Minibinder mutations against a Streptomycetaceae TetR family protein

The target is a TetR family transcriptional regulator C-terminal domain-containing protein from Streptomycetaceae, possibly one domain of it: MPQRGRRRERRPPPGRGGRQRRPGPGLSHRRAARSAVAAIRHDDQEFAGILRGALDSEEDPGDALAARTRNLAGILRASEWAGGCPVTATALGTAGRAPDIQQAAAEAFARRRELVHAGLTAAGIAEDDARELAHPVVSPLEGAEPAARVSRGEEPLHTAGRRLARLISCYR

The starting design is a 73-residue minibinder: SEAEENKIVYVLLKKAKKIRRARREGNEEEAEKTRKEALEYIEENKEYGDTLDDRLEDAQYIEELSGIPRFRQ

Predicted structure:
């Protein structure tokens, strides 16, 4: 009996075109997490530049923060209360499911505290006080924005700016 | 550069947020206009990557994840 000849290889047809890719849920999550981290890092660079500029242009860090909150209130009103910081919203919306997003957001908040800390020490506030004060300064700034958005009013930002300026003055 | 790609992704995320809001409000005209603007932005920035179309899809997926209640996951 002659040996059976080998059969023709059969290759399956190509499955999908380039624009029709549908990655599985796990792959989609990893790709999306990289995109979210990219957006968070860009927002952080812009935020840090604006915050540093405000702290450098005002001798009193309380005045710098009050000017920042006034500026943000104006931006939110001009956007009809539709604007928002993507860092906080993305991190909170994916909490517990995206450690890379959580880490990028945490690094952004830490950098904001470092900038405030440096501005406070440059204004003559004692090192230990400046380090501890940076926390209660940054947190209300981040919280007043969503409060202004949901109330569709500037008052949460104006109140935060005034009270932060008063708080800082207690350490001078 | 990485900084330019990060900026492009940030812009696409903001457009995806606007698209999602417009659709939830029933304003399909605004959603389609914003989607076209996103595609034009991708075309203008193709030199920074050939996967930018995927980045808009990623941005829209991120917006859907951000809207999911935590107890549902």
């Amino acid at each position: 009996m002659p040996q059976r000849g080998r059969r023709r290889e059969r290759r399956p047809p190509p499955g999908r075109g380039g624009r029709q890719r549908r990655p599985g849920p796990g792959l989609s999550h990893r790709r999306a997490a990289r995109s979210a981290v990219a957006a968070i890092r860009h927002d952080d660079q812009e935020f840090a530049g604006i915050l540093r500029g405000a702290l450098d242009s005002e001798e009193d860090p309380g005045d710098a923060l009050a000017a920042r909150t006034r500026n943000l209130a104006g931006i939110l009103r001009a956007s009809e209360w539709a604007g928002g910081c993507p860092v906080t919203a993305t991190a909170l919306g994916t909490a517990g499911r995206a450690p890379d997003i959580q880490q990028a957001a945490a690094e952004a908040f830490a950098r904001r505290r470092e900038l405030v800390h440096a501005g406070l020490t440059a204004a003559g506030i004692a090192e230990d006080d400046a380090r501890e004060l940076a926390h209660p300064v940054v947190s209300p700034l981040e919280g007043a924005e969503p409060a202004a958005r949901v109330s569709r009013g500037e008052e949460p930002l104006h109140t935060a700016g005034r009270r932060l300026a008063r708080l800082i003055s207690c350490y001078r | 550069s990485e900084a330019e790609e990060n900026k492009i992704v940030y812009v696409l995320l903001k457009k995806a947020k606007k698209i999602r809001r417009a659709r939830r409000e029933g304003n399909e005209e605004e959603a389609e206009k914003t989607r076209k603007e996103a595609l034009e932005y991708i075309e203008e920035n193709k030199e920074y990557g050939d996967t930018l179309d995927d980045r808009l899809e990623d941005a829209q997926y991120i917006e859907e994840l951000s809207g999911i209640p935590r107890f549902r996951q």

The binder's first and third helices lie against a mostly helical site. It spans target Ser28 to Gln45, where alanines sit among charged and polar residues, and a second stretch from Ala82 to Ile101. Nothing here is measured in the lab: structures and effects alike are computed. Each round mutates the best binder so far, called the template, and is compared with it.

Round 1 changes tyrosine 10 to aspartate in the first helix, where the ring packs against target Ala39, His42, Asp43 and Pro86. The predicted effect is negative, and no reliable complex emerges. Aspartate probably covers too little surface and brings a like charge toward target Asp43.

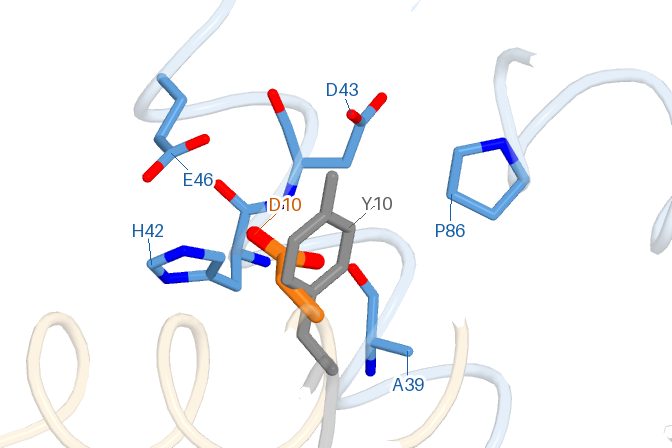
Tyrosine 10 to aspartate, overlaid on the template pose near target Ala39, His42, Asp43 and Pro86, with the old side chain gray, the new orange and the target blue. Only one of the repeated predictions is pictured each time, with dashes for its possible hydrogen bonds; the text goes by what most predictions agree on, which may be fewer bonds.

Round 2 pairs asparagine 6 to leucine with leucine 65 to glutamine. Asn6 rests on target Ala38, while Leu65, in the third helix, grazes target Gly93, Thr94 and Arg97. The calculation disfavors the pair. The binding mode becomes uncertain, and neither mutation can be singled out.

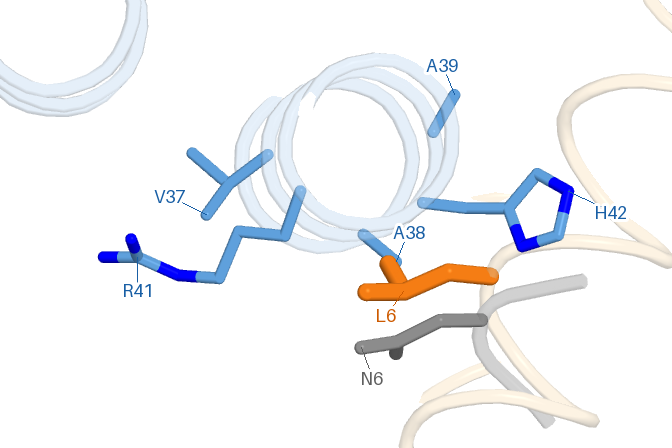
Asparagine 6 to leucine, overlaid on the template pose near target Ala38, Arg41 and His42.

Round 3 takes tyrosine 10 to asparagine, at the same patch between target Ala39 and Pro86. This is predicted to weaken binding, again without a dependable pose. Asparagine is neutral, so charge alone is unlikely to explain round 1; losing the ring is the common factor.

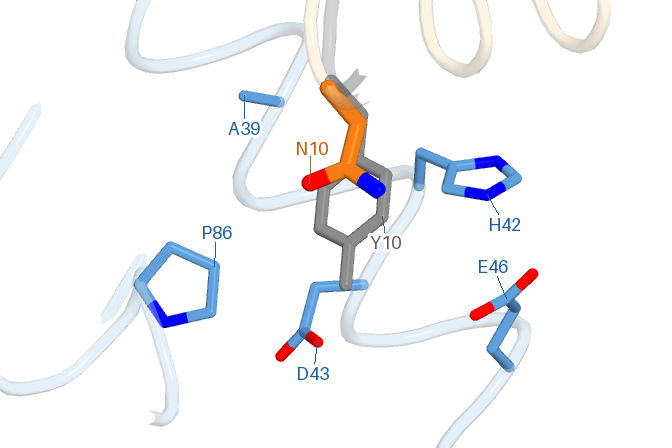
Tyrosine 10 to asparagine, overlaid on the template pose near target Ala39, His42 and Pro86.

Round 4 combines tyrosine 10 to tryptophan, on that patch, with glutamate 57 to tyrosine, where the third helix forms a salt bridge to target Arg31. The combination is expected to hurt, and the binder's placement is unresolved. An oversized ring, the lost charge pair or both could be responsible.

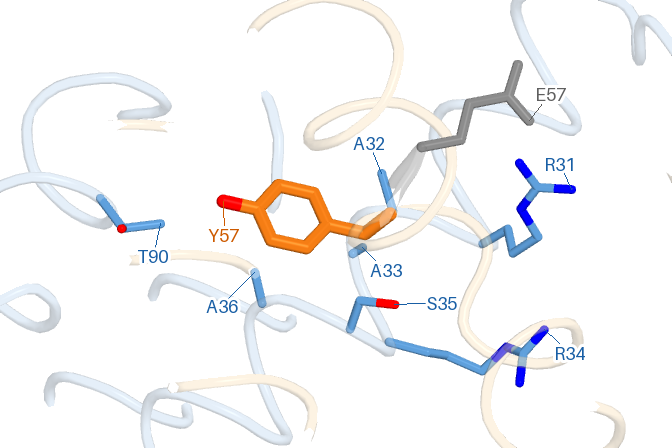
Glutamate 57 to tyrosine, overlaid on the template pose near target Arg31, Ala32 and Ser35.

Round 5 changes tyrosine 10 to histidine, isoleucine 62 to valine and leucine 65 to isoleucine. Besides the Tyr10 and Leu65 contacts, this involves Ile62, which packs on target Ala32, Ser35 and Ala36. The predicted effect is negative, with no trustworthy pose. Two side chains shrink and one changes its branching, so packing may loosen in several places.

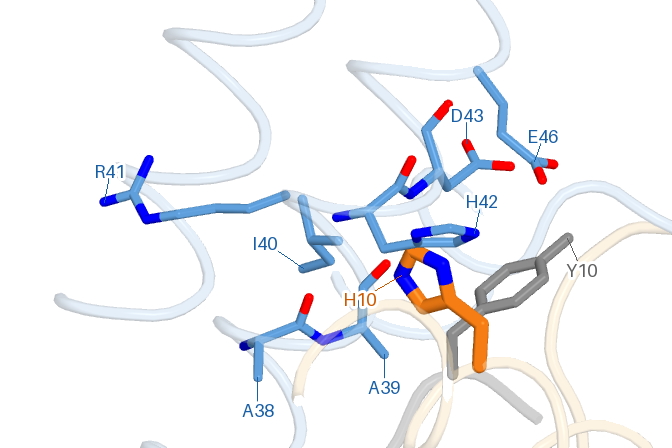
Tyrosine 10 to histidine, overlaid on the template pose near target Ala39, His42 and Asp43.

Round 6 tries leucine 65 to methionine, beside target Gly93, Thr94 and Arg97. The predicted effect is neutral, and the template stays. The pose moves, but methionine brushes the same residues, suggesting that this loose contact accepts another long, nonpolar side chain.

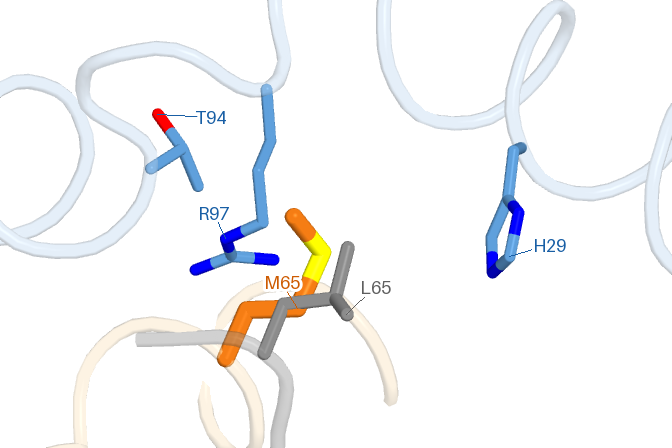
Leucine 65 to methionine, with target His29, Thr94 and Arg97.

Round 7 joins tyrosine 10 to isoleucine, on the patch around target His42, with tyrosine 61 to tryptophan, where the ring lies on target Ala32. Together they are disfavored by the calculation, and no clear binding mode results. Isoleucine may be a poor substitute for a flat ring, though Trp61 could equally be the cause.

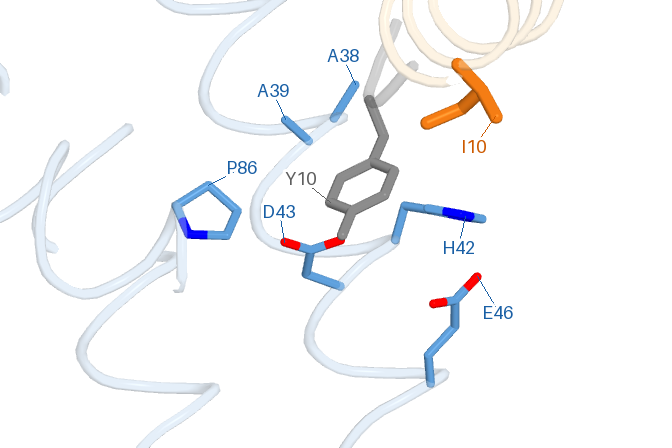
Tyrosine 10 to isoleucine, with target Ala39, His42, Asp43 and Pro86.

Round 8 makes tyrosine 10 to histidine alone, facing target Ala39, His42, Asp43 and Pro86. It is expected to hurt, and the pose is unreliable. This smaller, more polar ring seems insufficient and could by itself account for round 5.

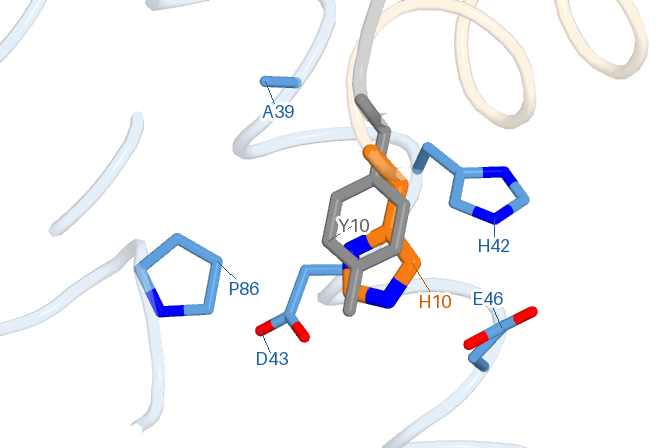
Tyrosine 10 to histidine, overlaid on the template pose near target Ala39, His42 and Pro86.

Round 9 changes tyrosine 10 to phenylalanine, on the same patch, and glutamate 32 to arginine, at a second-helix position with no lasting target contact. The pair is predicted to strengthen binding and becomes the template. Phe10 packs on target Ala39, His42 and Asp43, while Arg32 stays out of the interface. A six-membered ring without the hydroxyl plausibly suits this patch, but the two effects are not separated.

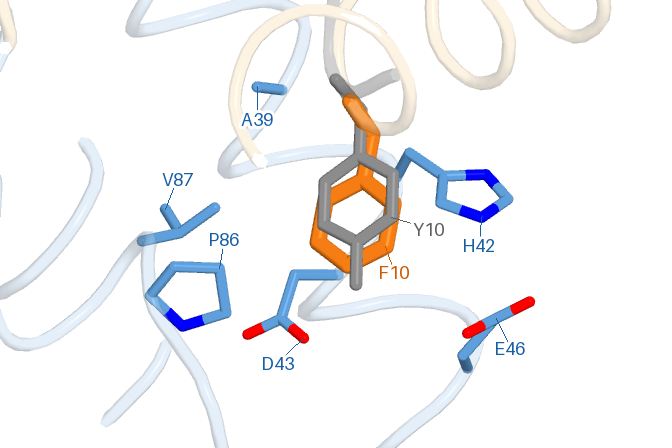
Tyrosine 10 to phenylalanine, with target Ala39, His42, Asp43 and Pro86.

Round 10 brings alanine 3 to proline and glutamate 63 to aspartate. Ala3 has no regular partner, and Glu63 just reaches target Thr90. The predicted effect is negative. Neither new residue holds a contact, Glu57 loses its salt bridge to target Arg31, and Asp58 stops packing on target Ser35. Aspartate, a poorer helix former, may unsettle the third helix.

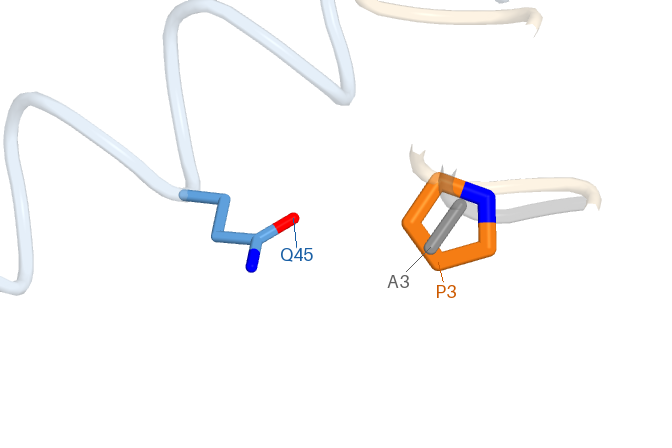
Alanine 3 to proline, with target Gln45.

Round 11 makes alanine 3 to proline, lysine 36 to arginine and arginine 55 to threonine. Only Arg55 has a steady contact, a hydrogen bond to target Ser35. The calculation strongly favors the set, and all three are carried forward. Pro3 grazes target Gln45, while Arg36 and Thr55 hold no contacts. In a shifted pose, Leu13 packs on target Ser35, Asp54 gains a backbone hydrogen bond with target Arg31, and Ile62 leaves target Ala32. Removing a long cation near this arginine-rich surface may let the binder settle, though no single mutation can take the credit.

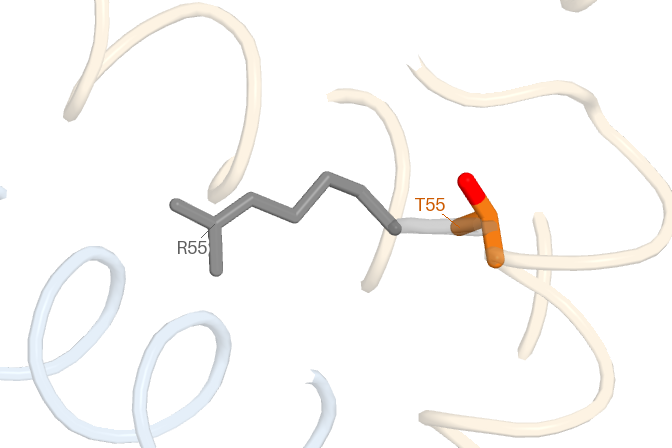
Arginine 55 to threonine, with the old binder overlaid on the new pose and no target residue close enough to draw.

Round 12 changes lysine 7 to asparagine, glutamate 57 to tyrosine and isoleucine 62 to tyrosine. The old residues meet target His42, Arg31 and Ala36, respectively. Binding is predicted to weaken sharply, with no credible pose. The Glu57 salt bridge is removed, as in round 4, and Tyr62 may crowd the target helix.

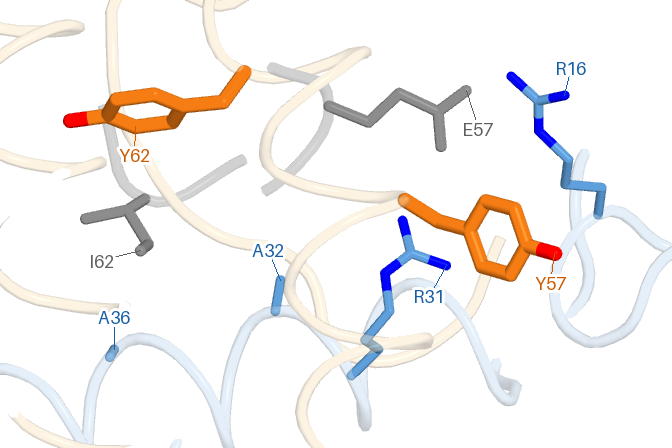
Glutamate 57 to tyrosine and isoleucine 62 to tyrosine, overlaid on the template pose near target Arg31, Ala32 and Ala36.

Round 13 pairs aspartate 58 to proline with phenylalanine 71 to valine. Asp58 packs against target Arg31, Ala32 and Ser35, with a salt bridge to the arginine and a hydrogen bond to the serine; Phe71 sits in a loop without steady contacts. This is expected to hurt badly, and the complex is unresolved. Proline is the likelier cause, since it cannot make those bonds and tends to break helices.

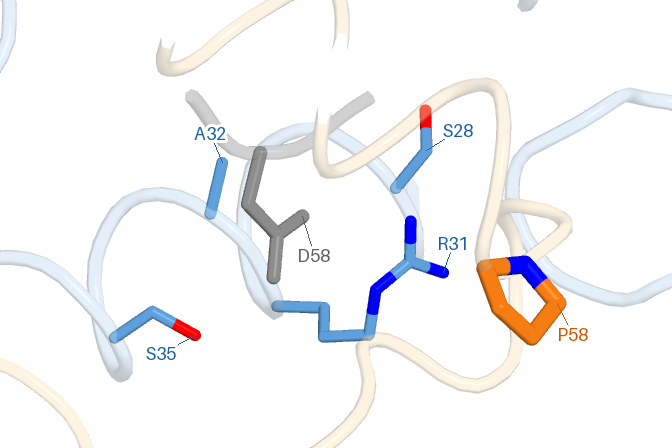
Aspartate 58 to proline, overlaid on the template pose near target Arg31, Ala32 and Ser35.

Round 14 makes phenylalanine 10 to asparagine and leucine 65 to tyrosine. Phe10 lies on target Ala39 and His42, and Leu65 now packs on target Thr94 and Arg97. The predicted effect is strongly negative, leaving no reliable pose. Asn10 was already disfavored alone, so little can be concluded about Tyr65.

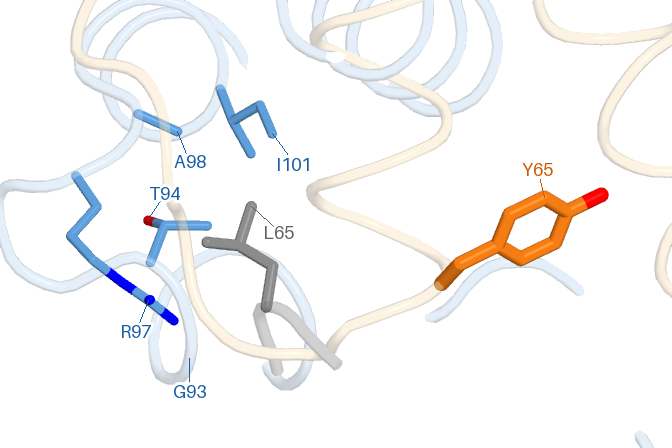
Leucine 65 to tyrosine, overlaid on the template pose near target Thr94, Arg97 and Ile101.

Round 15 changes arginine 21 to glutamate, where the first helix lightly touches target Ala82. The calculation heavily disfavors it. Glu21 holds no contact and the pose shifts: Asp54 and Glu57 lose their salt bridges to target Arg31, Leu65 leaves target Arg97, Lys17 nears the like-charged target Arg149, and Ile62 regains target Ala32. The losses probably explain the result, but the contacts do not show why the binder moves.

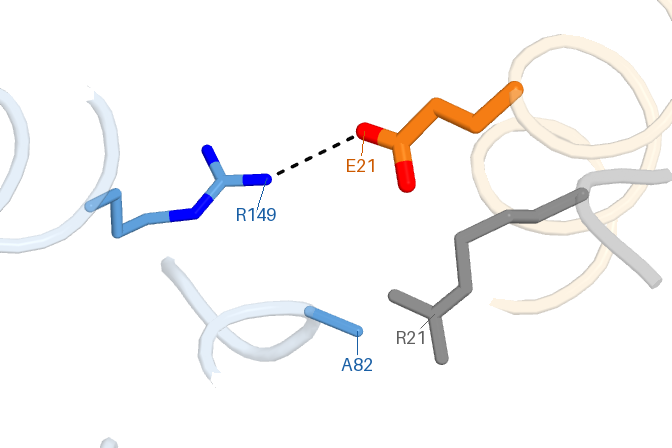
Arginine 21 to glutamate, with target Ala82 and Arg149.

Round 16 combines glutamate 2 to arginine, aspartate 58 to threonine and leucine 65 to isoleucine. Glu2 forms a salt bridge with target Arg41, Asp58 bonds to target Arg31 and Ser35, and Leu65 rests on target Thr94 and Arg97. Much weaker binding is predicted, and the placement is uncertain. Removing both acids, and putting a positive charge near target Arg41, is a plausible cause.

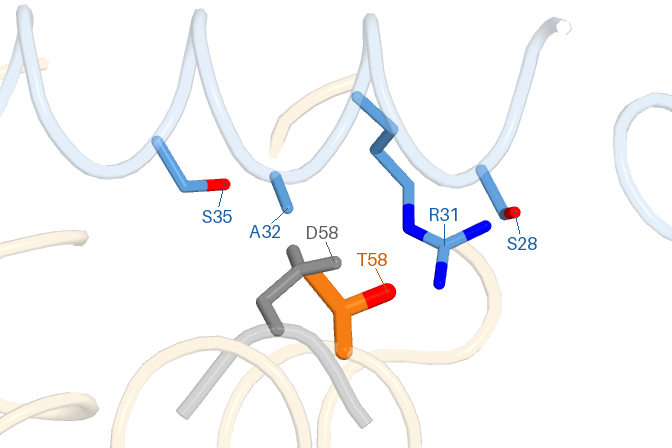
Aspartate 58 to threonine, overlaid on the template pose near target Arg31, Ala32 and Ser35.

Round 17 takes aspartate 50 to histidine, in a loop that skims target Arg31. The mutation is expected to help and enters the template. His50 has no steady partner, but Ile62 gains packing on target Val87, and Ser66 on target Thr90. The effect appears indirect, perhaps through the way the loop positions the third helix.

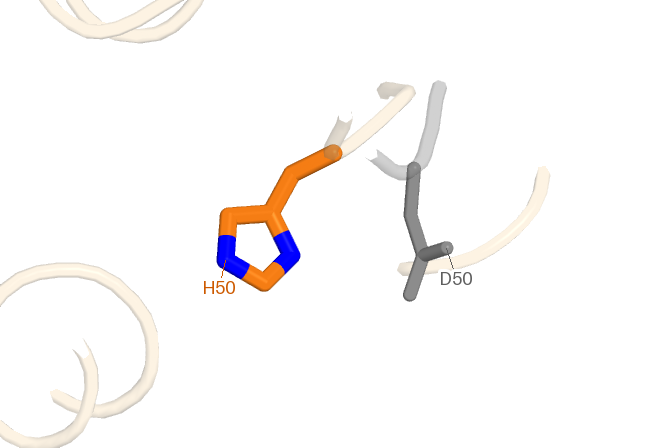
Aspartate 50 to histidine, with the old binder overlaid on the new pose and no target residue close enough to draw.

Round 18 changes glutamate 47 to glutamine, aspartate 54 to leucine and leucine 65 to alanine. Glu47, in the second helix, has no regular contact, and Asp54 forms a salt bridge with target Arg31. Leu65 packs on target Thr94 and Arg97, with a backbone hydrogen bond to the latter. The predicted effect is strongly negative, with no dependable complex. Losing both a charge pair and nonpolar packing is the likely reason.

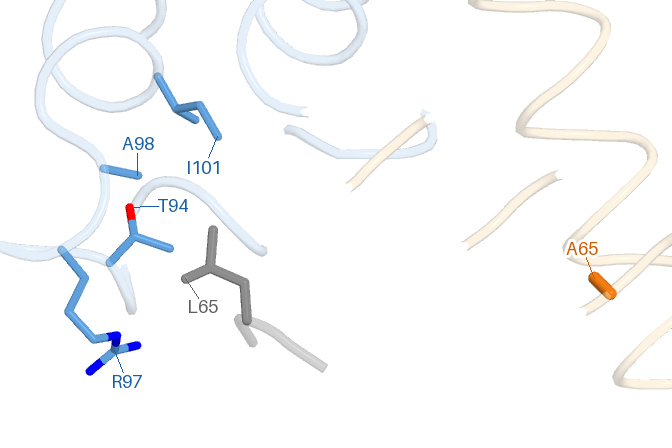
Leucine 65 to alanine, overlaid on the template pose near target Thr94, Arg97 and Ala98.

The best design overall is the round 17 template, which carries Pro3, Phe10, Arg32, Arg36, His50 and Thr55. Its interface is confidently modelled, and the calculation strongly favors it over the start. Its sequence is: SEPEENKIVFVLLKKAKKIRRARREGNEEEARKTRREALEYIEENKEYGHTLDDTLEDAQYIEELSGIPRFRQ

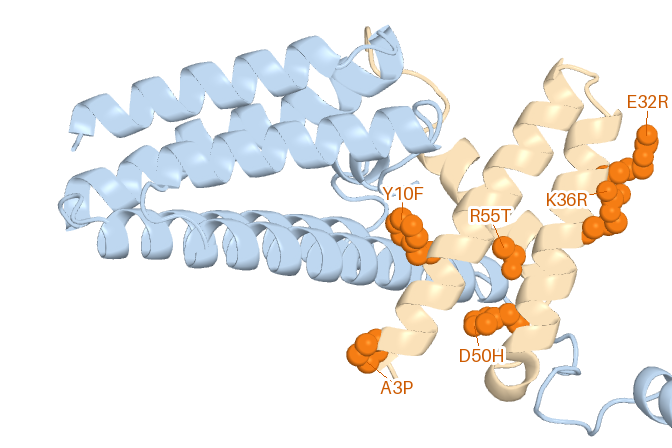
The final complex, with the target pale blue, the binder pale orange and the side chains that differ from the start as orange spheres.

Against this target, the predictions favor a six-membered aromatic ring at binder position 10, with phenylalanine in the best design covering target Ala39, His42, Asp43 and Gly84 to Pro86. They also favor acids facing the target's arginines: Asp54, Glu57 and Asp58 around Arg31, and Glu2 at Arg41, although these were only replaced alongside other mutations. Nonpolar packing completes the interface, with binder Val9 and Leu13 near target Ser35, Tyr61 on His29 and Ala32, Ile62 on Ala36, Val87 and Thr90, and Leu65 on Thr94 and Arg97. Methionine at 65 appears tolerated on the starting design.

The calculations argue against small or polar replacements at position 10, glutamate at 21, and combinations that strip the acids or put proline within the third helix. Residues with little direct contact deserve attention too, since mutations at 21 and 50 alter the predicted interface well away from where they sit.